The target was a cytidine deaminase from Alphaproteobacteria, an enzyme that converts cytidine to uridine.

Target sequence, possibly one domain of the protein: MSDKTRKSLKKLPVGVQAQMMSLAHAALENAHAPYSGFAVGACVLTKDGHLYAGCNVENASYPCGTCAEEGALAAMVSSGGKKKLEAVLVMGAGKIAPTPCGACRQRIAEFGGKDTRILVCDEKKVQGLHVLGDLLPKTFSLKKPLKKT

The binder was a helical minibinder of 94 residues.

Starting sequence: MASFEELAEALERAGDDPELLREVARLIRERAAGSDPAEARFLLRVADALPRDQPPPGFFARLERNFGSPNREEARKQMARYLRYLGVLYEEER

Modelled complex:
Amino acid sequence: MSDKTRKSLKKLPVGVQAQMMSLAHAALENAHAPYSGFAVGACVLTKDGHLYAGCNVENASYPCGTCAEEGALAAMVSSGGKKKLEAVLVMGAGKIAPTPCGACRQRIAEFGGKDTRILVCDEKKVQGLHVLGDLLPKTFSLKKPLKKT
Amino acid sequence: MASFEELAEALERAGDDPELLREVARLIRERAAGSDPAEARFLLRVADALPRDQPPPGFFARLERNFGSPNREEARKQMARYLRYLGVLYEEER
């Protein structure tokens, strides 16, 4: 286990996690997911303590759809607030705890760092805690074999 | 002392009834006494907001910016959801 991973496993305060889950759940209830039937909500926490939420918005042309994390990041940026991420929470409807896809990991990386916490949860509880560095290792790994994930 | 789940249920049952909301606020204050200091302060803000039927200061301000001002029912729904998640997360720390 790397020193970076060990330090980043220090969890967020319970009250902050509860706020993030509450906001992600509220956003998830407004998701537009008629094609998959799978609603997702997200909440991002900036380093100065602000929260922004988003939900997935599917499209009949699937490449035009947007993920929940993308929506939360858009809300963060359009609000004019701090653009440095402390954590991202993703919540799936029901009992499914979706891990961010590769595209959303890259979107998070634009405003986050290796130590950015990623919480994945269902509607009931947090199911996983990761750091961005473990989910999106160095992109220049094309010069070296990819790490097992 | 009521669990966070029991508090959330009581809040949902209270609806717009001011006597029930004051009773739920009392129970939340009682629970706050057993919580760590940061959570206690937030719980006390929730308890102060319930009889006035207004969102806790700072908790919902981000929602209002992005989604407009929540009505009273939505504010209570969010507070109940927050309490339930506190209960779940607190249990995981046992």

The site centred on a target helix running from about Val14 to Asn30, flanked by a strand containing Leu51 to Ala53 and a loop containing Glu123 to Val126. All structures here were computed rather than measured, so every effect on binding is a prediction. Each round made replacements in the binder and compared the result with the reference, the best design so far.

## Round 1

F67Y, K77L, Q78E and E93D together decreased predicted affinity. Leu77 gave up the lysine's salt bridge to target Glu29, a plausible cost. Tyr67 reached target Ala27, Glu78 kept the hydrogen bonds to target Ser22, and Asp93 traded contact with target Val14 for a salt bridge to Lys11. The starting design remained the reference.

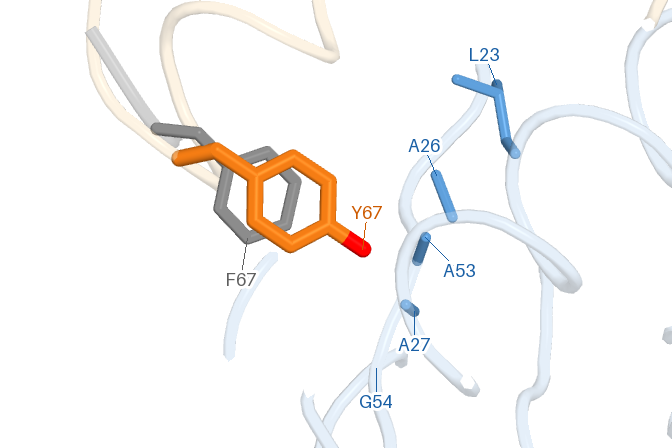
F67Y near target Leu23, Ala26, Ala27 and Ala53, with the old side chain gray, the new one orange and target residues blue. Only one of the repeated predictions is pictured each time, with dashes for its possible hydrogen bonds; the description keeps to bonds found in a majority of the models.

## Round 2

With F42S and R81S, predicted affinity decreased sharply. In helix 3, Phe42 had rested against target Gln19. In helix 5, Arg81 had lain along target Ser22 and His25, hydrogen-bonding to the histidine and pairing with Glu29. The variant could not be placed confidently; serine was probably too short to substitute for arginine.

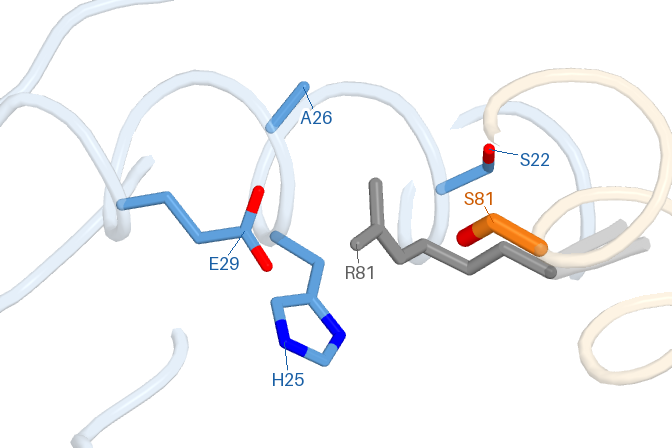
R81S, overlaid on the reference pose, beside target Ser22, His25 and Glu29.

## Round 3

F59I and Y82K produced a large decrease in predicted affinity and no reliable binding arrangement. Both original rings had touched target Gln19, and Tyr82 also covered Ala18. Losing two broad surfaces against the target helix may explain this.

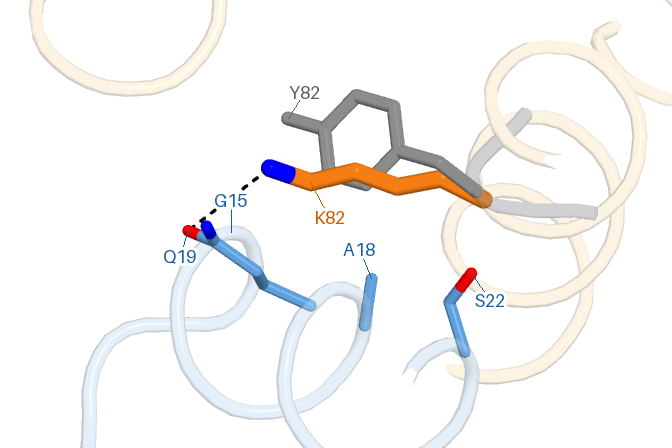
Y82K beside target Gly15, Ala18, Gln19 and Ser22.

## Round 4

Predicted affinity decreased with R65P and R81E, and the binder's placement became uncertain. Arg65 had only grazed the target, but proline could have disrupted helix 4. Glu81 would have faced target Glu29 with a like charge.

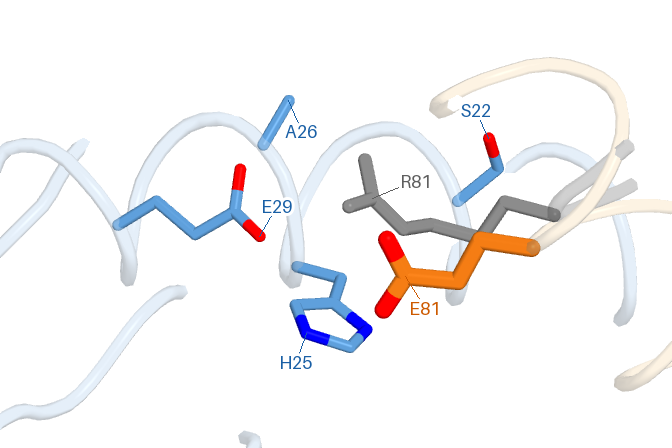
R81E, superimposed on the reference pose, near target His25 and Glu29.

## Round 5

R81K with L86F decreased predicted affinity greatly, leaving no dependable model of the complex. Lysine retained the charge but lacked arginine's flat hydrogen-bonding group. Leu86 had fitted against target Val14 and Ala18, where phenylalanine may have been too bulky. Either could have been responsible.

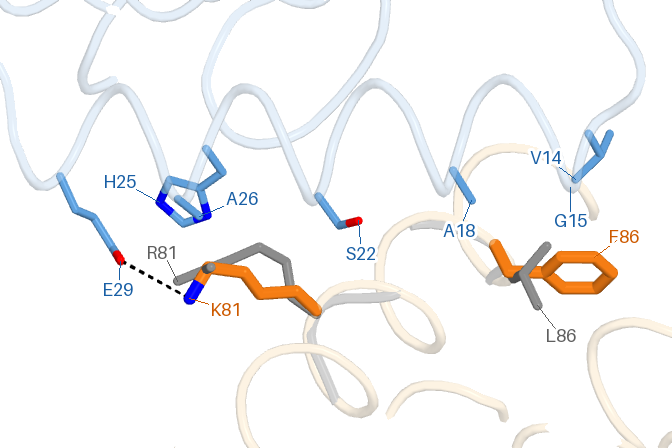
R81K and L86F along the target helix, including Val14, Ala18, His25 and Glu29.

## Round 6

F42D and Q78H brought a large increase in predicted affinity. Asp42 exchanged packing on target Gln19 for a hydrogen bond to the Gly15 backbone. Carboxylates often suit the exposed amides at the start of a helix. His78 lost the hydrogen bonds to target Ser22, while binder Phe67 gained contact with Ala26. The replacements were not tested separately, and both entered the new reference.

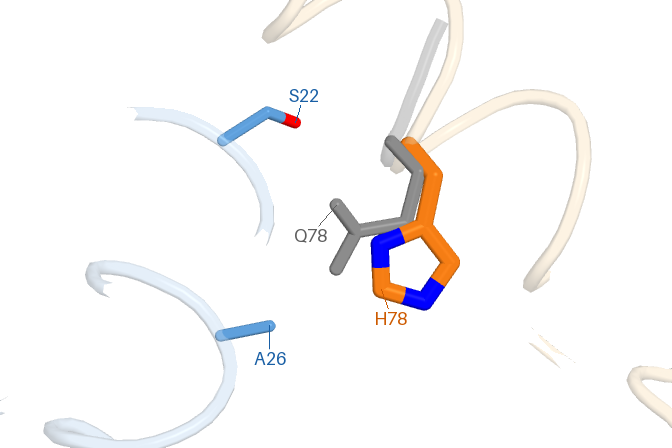
Q78H next to target Ser22 and Ala26.

## Round 7

For N66H and R81E, the decrease in predicted affinity was steep, with no trustworthy pose. Asn66, in helix 4, had hydrogen-bonded to the backbone of target Leu51 and leaned on Tyr52. Histidine may have fitted that strand poorly, and Glu81 again risked repulsion from target Glu29.

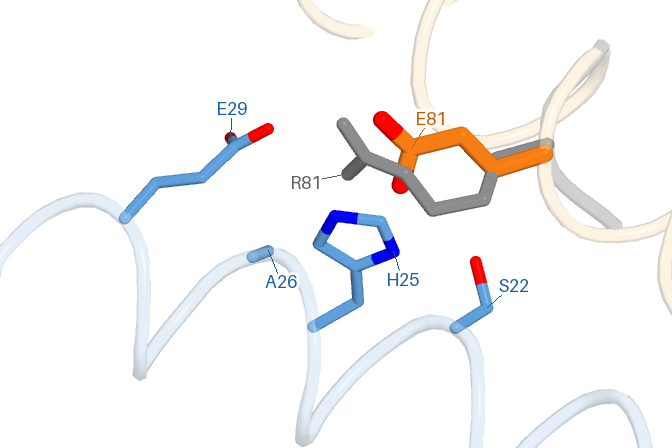
R81E, laid onto the reference pose, with target Ser22, His25 and Glu29.

## Round 8

Combining D48R, N66D, H78E and R81D decreased predicted affinity heavily. Asp48 had made no lasting target contact, and His78 only light ones. The variant found no convincing position, perhaps because acids at 78 and 81 would have gathered near target Glu29, and Asp66 could not donate a side-chain hydrogen bond to the strand.

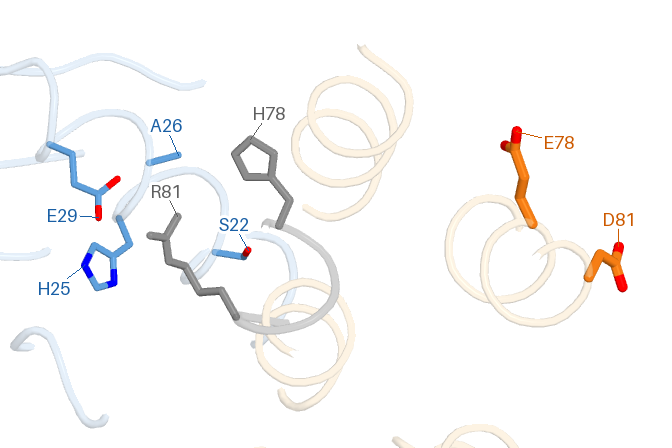
R81D and H78E, overlaid on the reference pose, near target Ser22, His25, Ala26 and Glu29.

## Round 9

N66Y and Y85W decreased predicted affinity. Tyr66 still touched target Tyr52 but lost the bond to Leu51. Trp85 packed widely between the target's helix and loop, yet lacked the tyrosine's hydrogen bonds to His25 and the Glu123 backbone. Binder Lys77 also lost its salt bridge. Larger rings apparently did not compensate for these polar links.

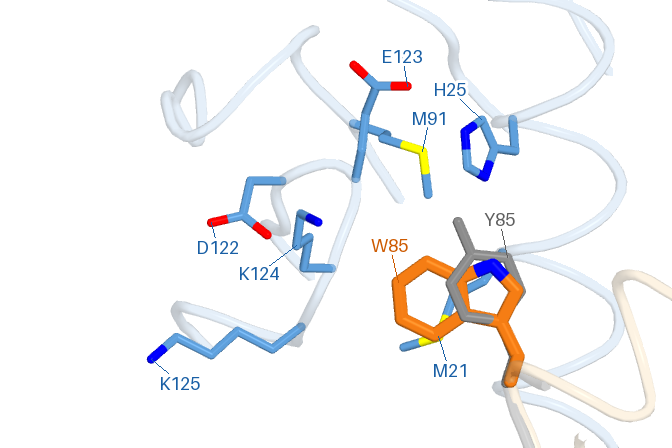
Y85W among target Met21, His25, Met91 and Glu123 to Lys125.

## Round 10

A decrease in predicted affinity followed F67Y and Y90L. Phe67 had covered target Leu23, Ala26 and Ala27, whereas Tyr67 merely brushed Ala53, suggesting that its hydroxyl suited this nonpolar patch poorly. Leu90 preserved contact with target Val14. Binder Asp42 and Lys77 lost their polar links.

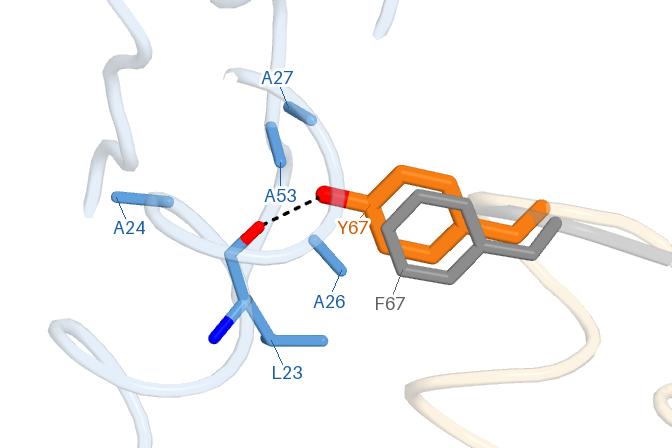
F67Y beside target Leu23, Ala26, Ala27 and Ala53.

## Round 11

R65Y and Y82N decreased predicted affinity by a wide margin. Tyr65 lost the arginine's faint contacts with the target strand. Asn82 hydrogen-bonded to target Ala18 and Ser22 but gave up the ring's packing on Ala18 and Gln19. Binder Phe67 and Lys77 also lost contacts, hinting at a shifted interface.

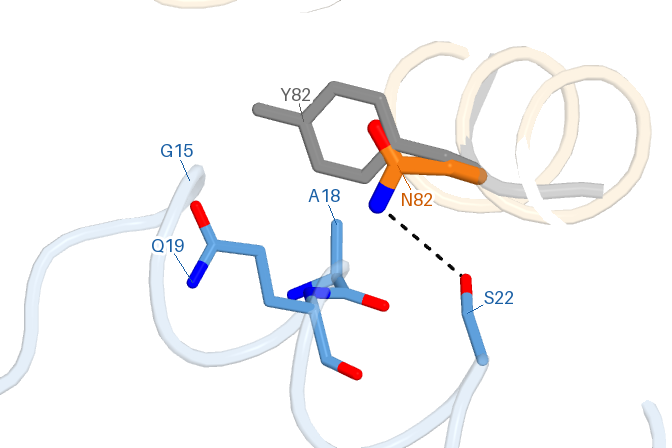
Y82N facing target Ala18, Gln19 and Ser22.

## Round 12

Predicted affinity decreased markedly with D42T and Y85D, and no credible pose emerged. Threonine removed the carboxylate near target Gly15. A short, charged aspartate probably could not fill the space Tyr85 had occupied among target Ala18, Met21, Glu123 and Lys124.

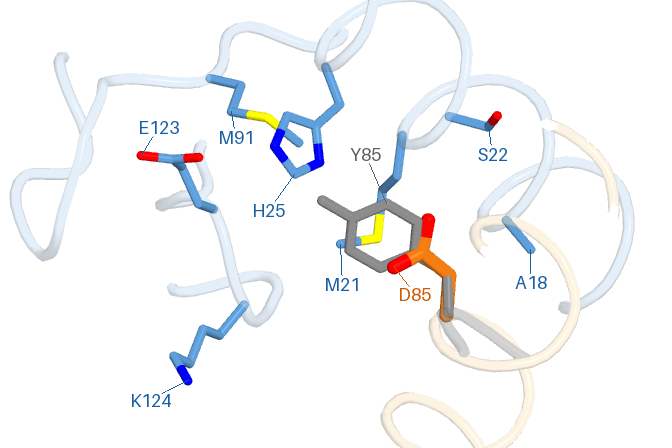
Y85D with target Ala18, Met21, His25, Glu123 and Lys124.

## Round 13

D42R and V88F likewise caused a large decrease in predicted affinity and left the pose unresolved. Arginine would have put positive charge near the start of the target helix, generally an unfavorable pairing. Val88 had touched target Lys125, and a ring might have crowded that loop.

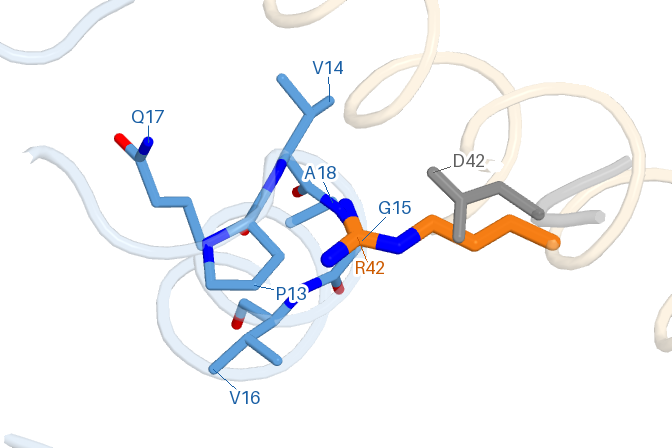
D42R, superimposed on the reference pose, near target Pro13 to Ala18.

## Round 14

With N66G, Y82L, Y90F and E93I, predicted affinity decreased substantially. Gly66 lost the target strand, and neighboring Phe67 came away from target Ala26 and Ala27. Leu82 and Phe90 kept their predecessors' partners, while Ile93 only skimmed target Val14. Weaker anchoring of helix 4 was one likely cause.

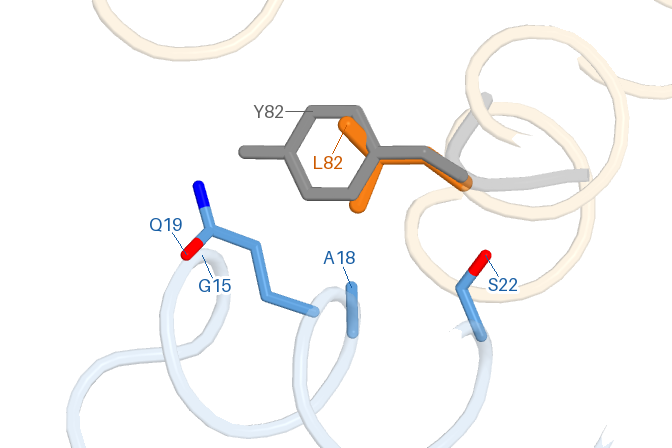
Y82L against target Ala18 and Gln19.

## Round 15

R45E, F67Q, R81Q and L89F left predicted affinity essentially unchanged. Glu45 stayed marginal, and Phe89 covered the same target residues as leucine: Val14, Gln17, Ala18 and Met21. Gln67 lost the nonpolar patch, while Gln81 lay on target Ser22 and His25 without a salt bridge. The contacts did not explain why these losses were tolerated. The round 6 design remained the reference.

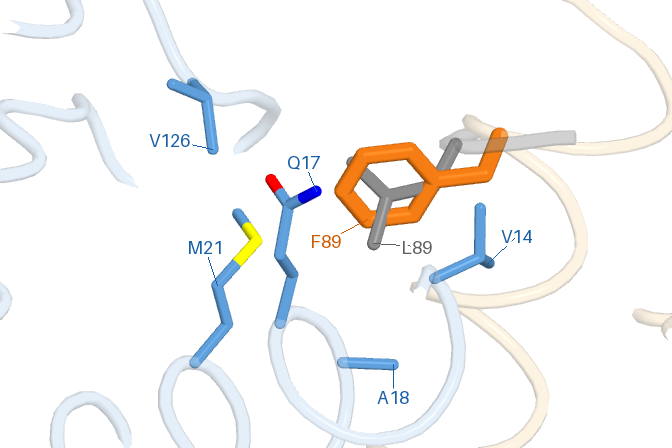
L89F beside target Val14, Gln17, Ala18 and Met21.

## Round 16

R62S and E93R increased predicted affinity. Ser62 settled against target Leu51, which arginine had scarcely touched, perhaps because a small side chain fitted more easily. Arg93 kept contact with target Val14, and binder Tyr85 regained a contact with target Met91. Both replacements were carried forward.

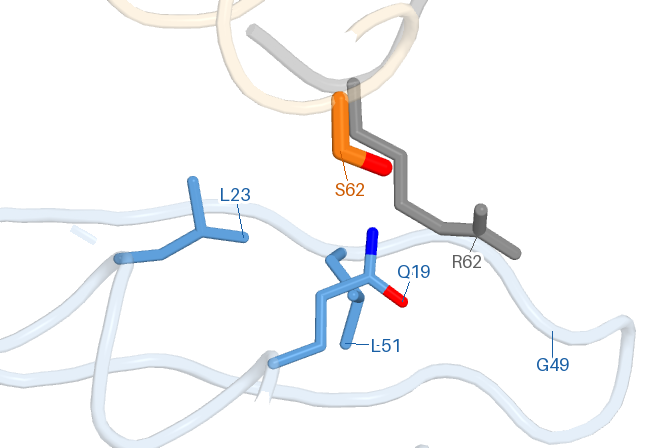
R62S near target Leu23, Gly49 and Leu51.

## Round 17

Predicted affinity increased with S3T, E19R, E64V and H78Q. The first three positions made no persistent target contact before or after. Restoring Gln78 loosened contact with target Ser22. Binder Phe59 gained packing on target Gln19, Ser22 and Leu23, while Asp42 lost its bond to Gly15. The benefit may have been indirect, and all four replacements were kept.

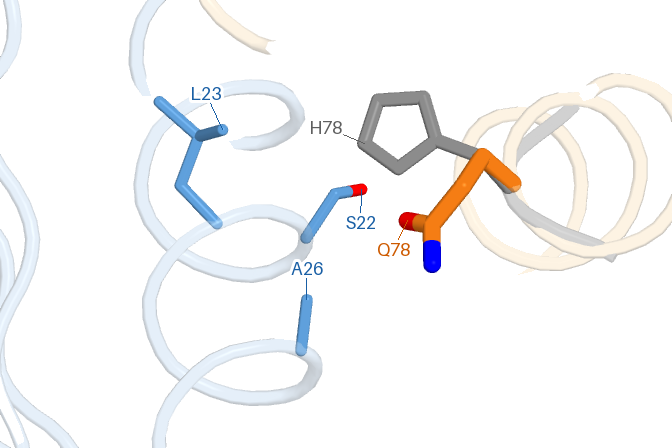
H78Q beside target Ser22, Leu23 and Ala26.

## The best design

The round 17 design was the best overall, with a confidently modelled interface and a large increase in predicted affinity over the start. Its net replacements were S3T, E19R, F42D, R62S, E64V and E93R.

Final sequence: MATFEELAEALERAGDDPRLLREVARLIRERAAGSDPAEARDLLRVADALPRDQPPPGFFASLVRNFGSPNREEARKQMARYLRYLGVLYEERR

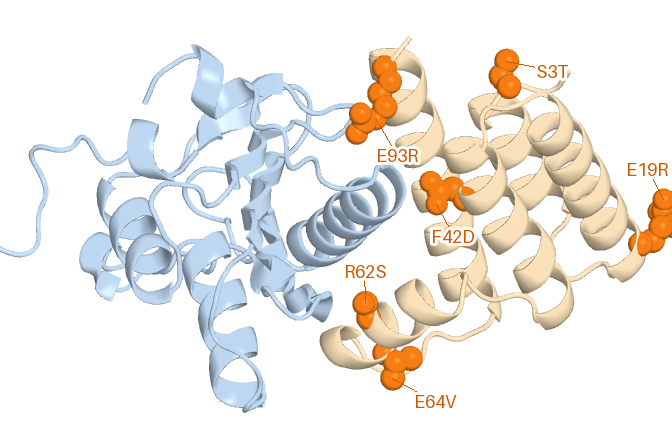
The final complex, with the target pale blue, the binder pale orange and side chains differing from the start as orange spheres.

## What the target wants

Because replacements always came in groups, these preferences are inferences. The predictions favored two binder helices gripping the target helix. On helix 5, Tyr85 combined broad packing with hydrogen bonds to target His25 and Glu123, and Tyr82 covered target Ala18 and Gln19. Leu86, Leu89 and Tyr90 supplied hydrophobic surface around target Val14. Position 81 suited a long hydrogen-bonding side chain: arginine, which joined Lys77 in pairing with target Glu29, or, in one combination, glutamine.

On helix 4, the predictions favored asparagine at 66 for bonding to the target strand, a small residue at 62, and phenylalanines at 59 and 67 over target Leu23, although Gln67 was tolerated once. Aspartate was the favored choice at binder position 42, though its hydrogen bond did not persist.

The predictions argued against acids near target Glu29, tyrosine at binder position 67, extra bulk at 86 or 88, and the tested replacements of Asn66, Tyr82 and Tyr85.